Tuning a minibinder against thioredoxin

The starting design is an 83-residue minibinder that rests its second and third helices against a thioredoxin from Actinomycetes.

Target sequence: MSDHATVTVTDDSFQDDVVSSNKPVLVDFWATWCGPCKMVAPVLEEIAKDHGDALTIAKLDVDANPETARAFQVTSIPTLILFQNGEATKRIVGAKSKSALLRELDGVV

Starting design: GRYSRRERREVERLRREMNRLYREFVEFYRRSPERERLRAYEESLVRLYRIFKRAFRRGASRARLLQYVIFFRGAFRVMKELV

Computed backbone of the complex, before any changes:
Amino acid sequence: MSDHATVTVTDDSFQDDVVSSNKPVLVDFWATWCGPCKMVAPVLEEIAKDHGDALTIAKLDVDANPETARAFQVTSIPTLILFQNGEATKRIVGAKSKSALLRELDGVV
Amino acid sequence: GRYSRRERREVERLRREMNRLYREFVEFYRRSPERERLRAYEESLVRLYRIFKRAFRRGASRARLLQYVIFFRGAFRVMKELV
């Protein structure tokens, strides 16, 4: 898979892209000033490549899209929230290795 | 936009809180034996502090300034948990 396997989502698109999605969506809450977020990004690209049929990886910039970050009470970044059938079902806080993320996603991927 | 007197007091409180958090973070980082392990977090917190100060000078909303304080506090907490 290419670097375009992840989906950029916004406050305006969140309902359509995440809540109404037919697949589970893992949303990466990030910002440009966040160094650890940059460490997580390539891991998420790998997961999107390997597991894109089972899971969508979405990215939401909290500086540009503050409404969604507030709505889900995101207080530190990176934070990953898994949405299944429009519901937040898992929250993963902090930068994690690929193996750690895949363990959290057991049963999804 | 222009702050009411109440809003002015609230944004000044946020500025003082951010400055207090930044001082605590700087001292924590200076004393840590694991500074290299923490470098990405240190860089993030320095950038966020600069972003906050710029936003404050430009009259950013209380909500925006509060968001930066919240993220600073959260990132600093995660940083402390790594050691």
């Amino acid at each position: 898979m290419s670097d375009h396997a992840t989906v950029t989502v916004t406050d305006d698109s969140f309902q359509d892209d995440v809540v109404s999605s037919n697949k589970p969506v893992l949303v990466d809450f990030w910002a440009t000033w966040c160094g650890p977020c940059k460490m997580v990004a390539p891991v998420l690209e790998e997961i999107a490549k390997d597991h894109g049929d089972a899971l969508t990886i979405a990215k939401l910039d909290v500086d540009a899209n503050p409404e969604t970050a507030r709505a889900f009470q995101v207080t530190s970044i990176p934070t990953l929230i898994l949405f299944q059938n429009g519901e937040a079902t898992k929250r993963i806080v902090g930068a994690k290795s690929k193996s750690a993320l895949l363990r959290e996603l057991d049963g999804v991927v | 936009g222009r702050y009411s007197r109440r809003e002015r007091r609230e944004v000044e409180r946020l500025r003082r809180e951010m400055n207090r958090l930044y001082r605590e973070f700087v001292e924590f980082y200076r004393r840590s034996p694991e500074r290299e392990r923490l470098r990405a977090y240190e860089e993030s917190l320095v950038r966020l502090y600069r972003i906050f100060k710029r936003a404050f000078r430009r009259g950013a909303s209380r909500a925006r300034l509060l968001q930066y304080v919240i993220f600073f506090r959260g990132a600093f907490r995660v940083m402390k948990e790594l050691v």

On binder helix 2, Ala40 and Tyr41 lean on target Pro36, while Ser44 hydrogen-bonds to the backbone of target Trp33 and Gly35. Binder Arg47, Leu48 and Ile51 gather around that tryptophan, with Arg47 also bonding to its backbone. On helix 3, Arg64 bonds to the backbone of target Asp63, Ile70 meets target Thr75, and Phe71 covers a broad patch.

However plausible they look, the structures and binding effects here are computed, not measured. Each step mutates the best binder so far, the incumbent.

Problem: Is the F71L variant predicted to lose affinity for the target?

Solution: Yes, predicted affinity is lost. Binder Phe71 lies against target Trp33, Val62, Val74, Thr75, Ser76 and Ile77, whereas leucine reaches only Trp33 and Ser76. In this design, the smaller side chain seems to leave too much uncovered. Phe71 stays.

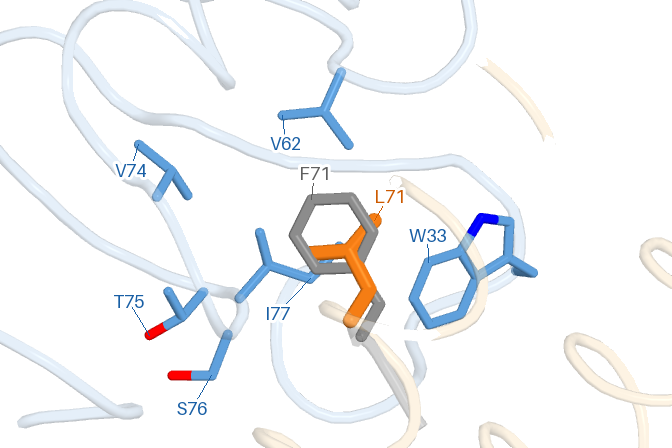
F71L, with the old side chain in gray, the new in orange, and target Trp33, Val62, Val74, Thr75, Ser76 and Ile77 in blue. In every panel, a dashed line is a polar contact in that particular model; the text counts only contacts that most of the models share.

Problem: Label the L48M variant as gain, loss, or neutral for predicted binding.

Solution: Loss. Methionine still meets target Trp33, but binder Ala40 slips off target Pro36. Branched leucine may seat helix 2 better than flexible methionine does, and it is retained.

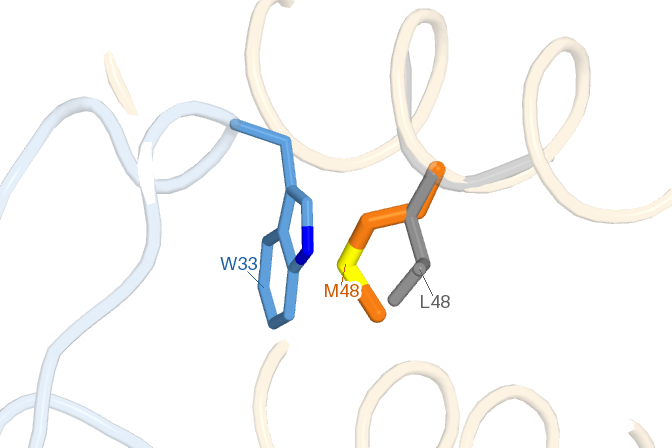
L48M beside target Trp33.

Problem: Is the S44N variant expected to bind more tightly than the incumbent?

Solution: No; predicted binding is far weaker. Asparagine keeps the hydrogen bond to target Gly35 and presses against Cys34 and Pro36, but gives up the bond to Trp33. Binder Ala40 also loses target Pro36, and binder Phe71 loses target Ile77. The larger residue probably disturbs a close fit against this loop, so serine stays.

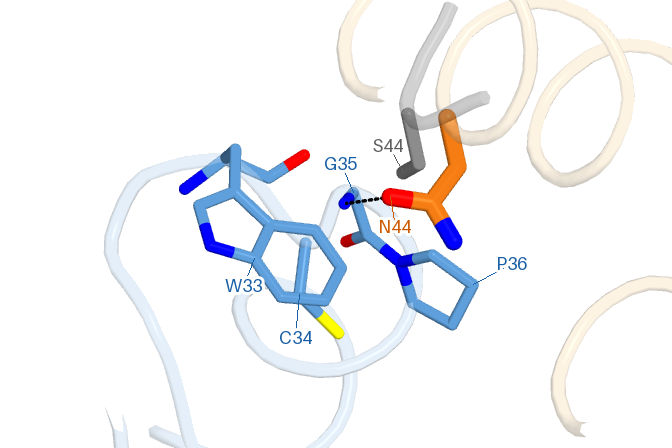
S44N with target Trp33, Cys34, Gly35 and Pro36.

Problem: Does combining S44M and G74Y enhance modelled binding?

Solution: No, it reduces modelled binding sharply, and the pair is dropped. Methionine cannot reproduce serine's side-chain hydrogen bonds, and tyrosine adds bulk where binder Gly74 skims target Thr75 and Ser76. Either could be responsible, and the variant cannot be placed reliably on the target.

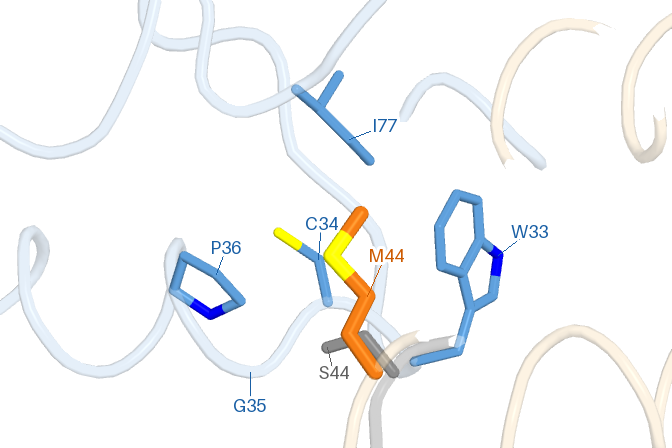
S44M with target Trp33, Cys34, Gly35, Pro36 and Ile77.

Problem: Is Q67V an upgrade?

Solution: No, a predicted downgrade. Gln67, on binder helix 3, grazes target Val62 and Pro66, while valine grazes only Pro66. So small a change in contact does not explain the result. Glutamine stays.

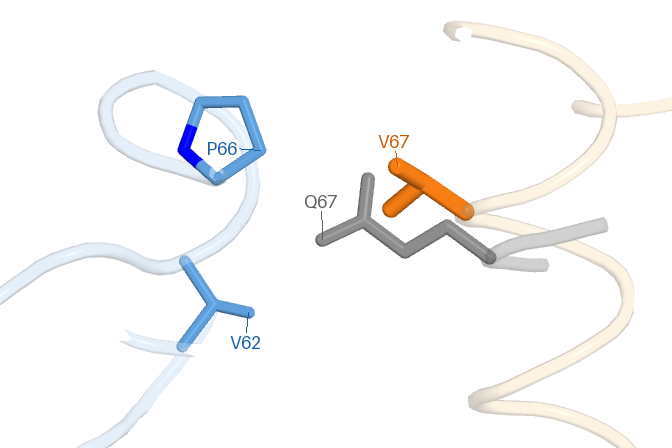
Q67V near target Val62 and Pro66.

Problem: Categorise I70H: affinity-enhancing, affinity-reducing, or affinity-neutral.

Solution: Affinity-reducing, by prediction. Histidine still rests on target Thr75, but binder Ala40 parts from target Pro36 and binder Phe71 from target Ile77. Replacing a greasy side chain with a polar ring may shift how both helices sit. The starting design remains the incumbent.

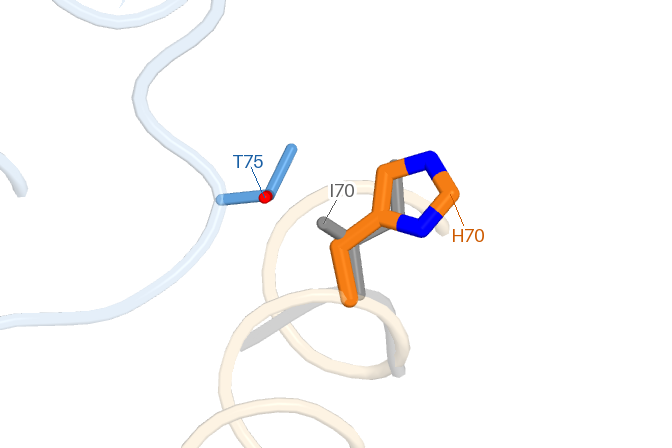
I70H beside target Thr75.

Problem: Is the V78N variant predicted to lose affinity for the target?

Solution: No, it gains predicted affinity. Val78, on binder helix 3, only brushes target Ser76 and Val93, whereas asparagine hydrogen-bonds to Ser76. Elsewhere, binder Ala40 picks up target Gly35, and binder Arg47 loses its bond to the target Trp33 backbone. Giving the serine a polar partner plausibly drives the gain. This variant becomes the incumbent.

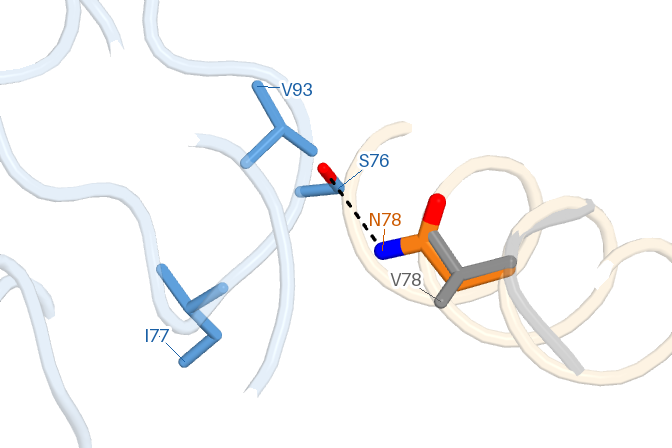
V78N with target Ser76, Ile77 and Val93.

Problem: Label the Y68E variant as gain, loss, or neutral for computed binding.

Solution: Loss. Tyr68, on binder helix 3, lightly touches target Asp63, so glutamate puts one negative charge near another. Binder Arg64 loses its bond to the backbone of that aspartate, although binder Gln67 gains one to the backbone of target Val62. Repulsion is the likely cost, and tyrosine stays.

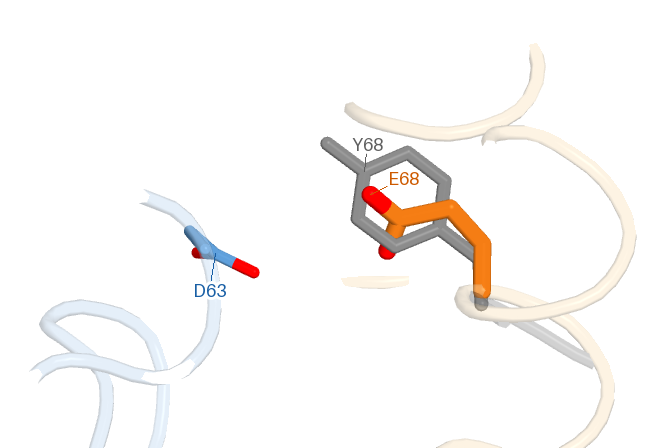
Y68E beside target Asp63.

Problem: Is the variant with S44F and Q67Y expected to bind more tightly than the incumbent?

Solution: No; predicted binding is much weaker. Phenylalanine replaces the small serine bonded to target Trp33 and Gly35, while tyrosine replaces a glutamine that skirts target Val62, Pro66, Ala69 and Arg70. No trustworthy bound arrangement emerges. The earlier S44N result casts suspicion on position 44, but this step cannot separate the mutations. Neither is kept.

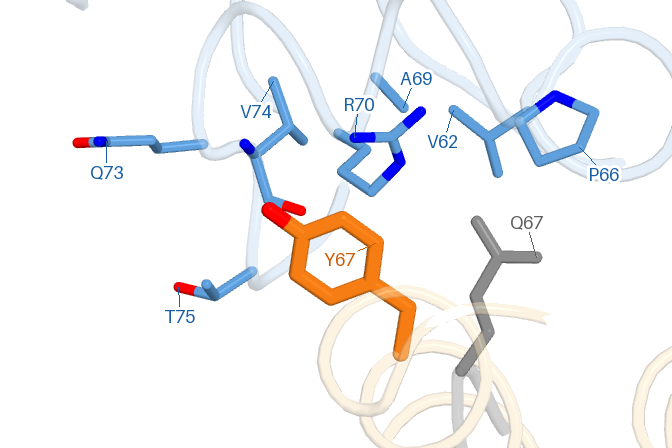
Q67Y with target Val62, Pro66, Ala69, Arg70, Gln73, Val74 and Thr75.

Problem: With binder Asn78 in place, does F71L enhance modelled binding?

Solution: No, modelled binding is about the same. Leucine holds target Trp33, Thr75 and Ser76 and lets go of Val62 and Val74. This time it keeps Thr75, and the incumbent's phenylalanine already lacks the contact with target Ile77, which may be why the swap costs less than before. With no gain, Phe71 stays.

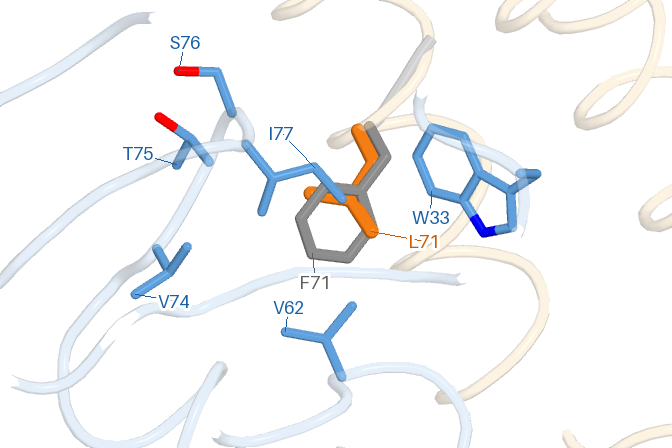
F71L among target Trp33, Val62, Val74, Thr75, Ser76 and Ile77.

Problem: Is E42H an upgrade?

Solution: No, more of a predicted sidegrade. Position 42 is on binder helix 2, but neither glutamate nor histidine makes lasting contact with the target, which fits the neutral result. The incumbent is unchanged.

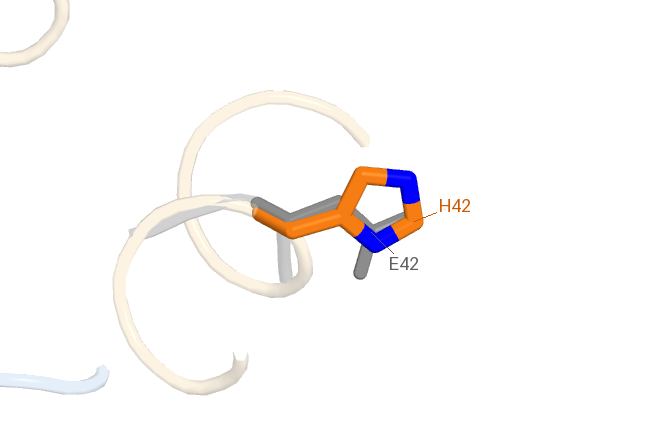
E42H, with no target residue close enough to be drawn.

Problem: Categorise R47S with L48Y: affinity-enhancing, affinity-reducing, or affinity-neutral.

Solution: Strongly affinity-reducing, as computed. Binder Arg47 and Leu48 both nestle against target Trp33. Serine removes a positive charge near target Lys38, which might help, but also removes arginine's long packing surface, while tyrosine needs more room than leucine. The variant's placement is too uncertain to show which change matters, and both are discarded.

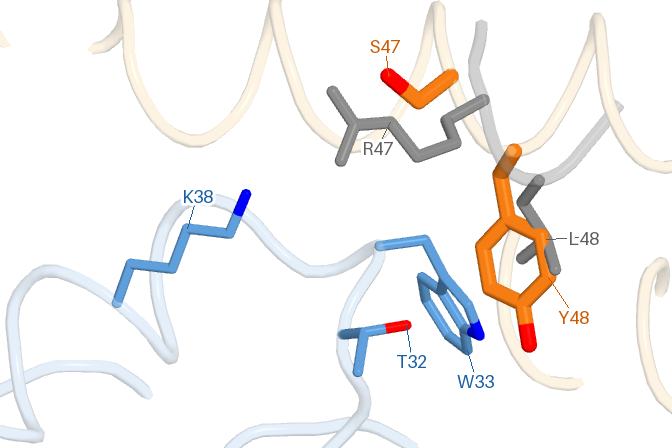
R47S and L48Y with target Thr32, Trp33 and Lys38.

Problem: Is the N78Y variant predicted to lose affinity for the target?

Solution: Yes, predicted affinity falls. Tyrosine trades the hydrogen bond to target Ser76 for packing against Val93 and Gly94. Binder Arg47 and Gln67 gain bonds to the backbone of target Trp33 and Val62, respectively, while binder Ala40 loses target Gly35. The new contacts apparently do not repay the lost polar pairing, so Asn78 stays.

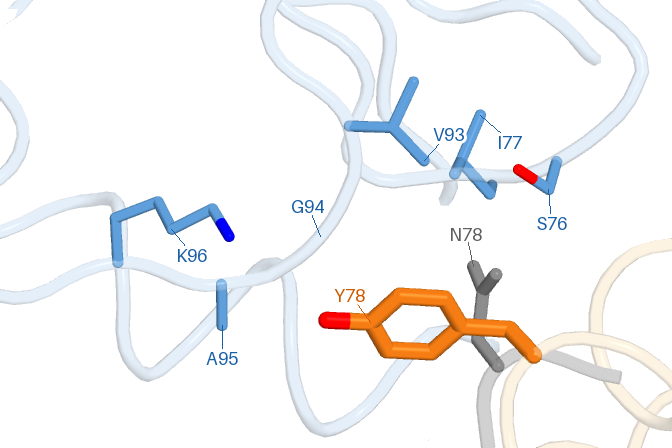
N78Y with target Ser76, Ile77, Val93, Gly94, Ala95 and Lys96.

Problem: Label I70A with F71L as gain, loss, or neutral for predicted binding.

Solution: Loss. Alanine still touches target Thr75, and leucine meets target Trp33, Thr75, Ser76 and Ile77 while giving up Val62 and Val74. Since F71L alone is about neutral on this incumbent, the cost probably comes from trimming binder Ile70, or from shrinking both neighbours together. Neither mutation is carried forward.

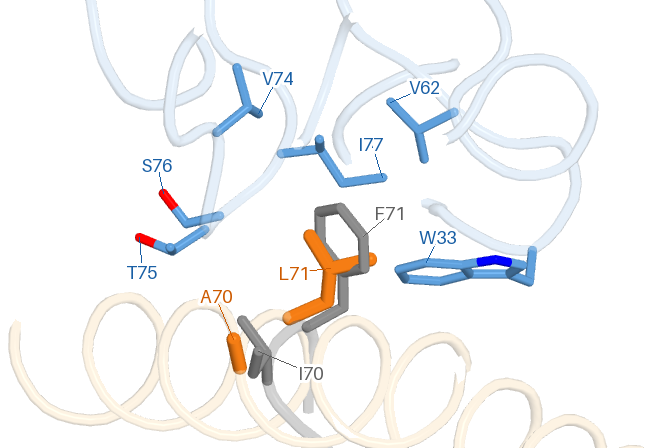
I70A and F71L with target Trp33, Val62, Val74, Thr75, Ser76 and Ile77.

Problem: Is the variant with E42H and A75M expected to bind more tightly than the incumbent?

Solution: Yes, it is predicted to bind more tightly. Ala75, on binder helix 3, scarcely reaches target Ser76, while methionine settles against Trp33, Ser76 and Ile77. Binder Ala40 loses target Gly35. Binder His42 still makes no lasting contact and is neutral alone, so the credit likely belongs to methionine's long, nonpolar chain filling spare room. Both mutations enter the new incumbent.

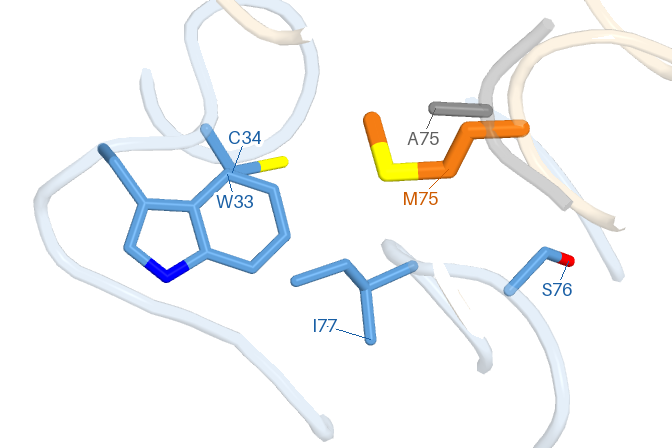
A75M with target Trp33, Cys34, Ser76 and Ile77.

Problem: Does the S44L variant enhance modelled binding?

Solution: No, it greatly reduces modelled binding. Leucine lies against target Trp33, Cys34 and Pro36 but forfeits serine's hydrogen bonds, and binder Ala40 and Tyr41 both come off target Pro36. A new salt bridge between binder Arg64 and target Asp63 does not compensate. As with asparagine, extra bulk seems to unseat helix 2. Ser44 stays.

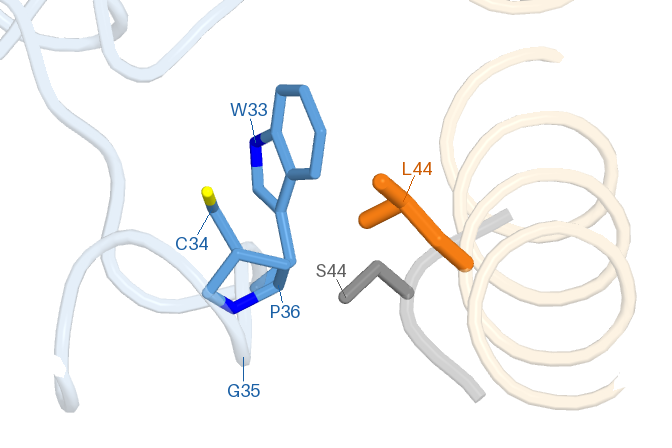
S44L with target Trp33, Cys34, Gly35 and Pro36.

The best design carries E42H, A75M and V78N. It is predicted to bind far better than the starting design, and its interface is modelled with confidence.

Final design: GRYSRRERREVERLRREMNRLYREFVEFYRRSPERERLRAYHESLVRLYRIFKRAFRRGASRARLLQYVIFFRGMFRNMKELV

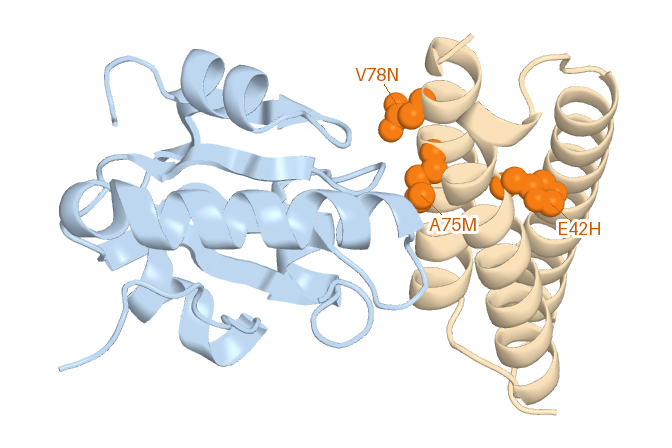
The final complex, with the target pale blue, the binder pale orange, and the side chains changed by E42H, A75M and V78N as orange spheres.

The predictions favor a binder that surrounds target Trp33 and fits closely against the loop running on to Pro36. On binder helix 2, that means a small hydrogen-bonding serine at 44, Ala40 and Tyr41 against the proline, and Arg47, Leu48 and Ile51 around the tryptophan. On helix 3, they favor nonpolar bulk from Ile70, Phe71 and Met75 along target Thr75 to Ile77, with leucine at 71 tolerated in only one setting. Polar residues flank that patch: binder Asn78 pairs with target Ser76, binder Arg64 with the backbone of target Asp63, and binder Gln67 rests on target Pro66.

They disfavor a negative charge at binder position 68, valine at 67, histidine at 70, tyrosine at 78 and even a modest swap to methionine at 48. Above all, they argue against enlarging binder Ser44, since every variant that does so is predicted to bind far more weakly.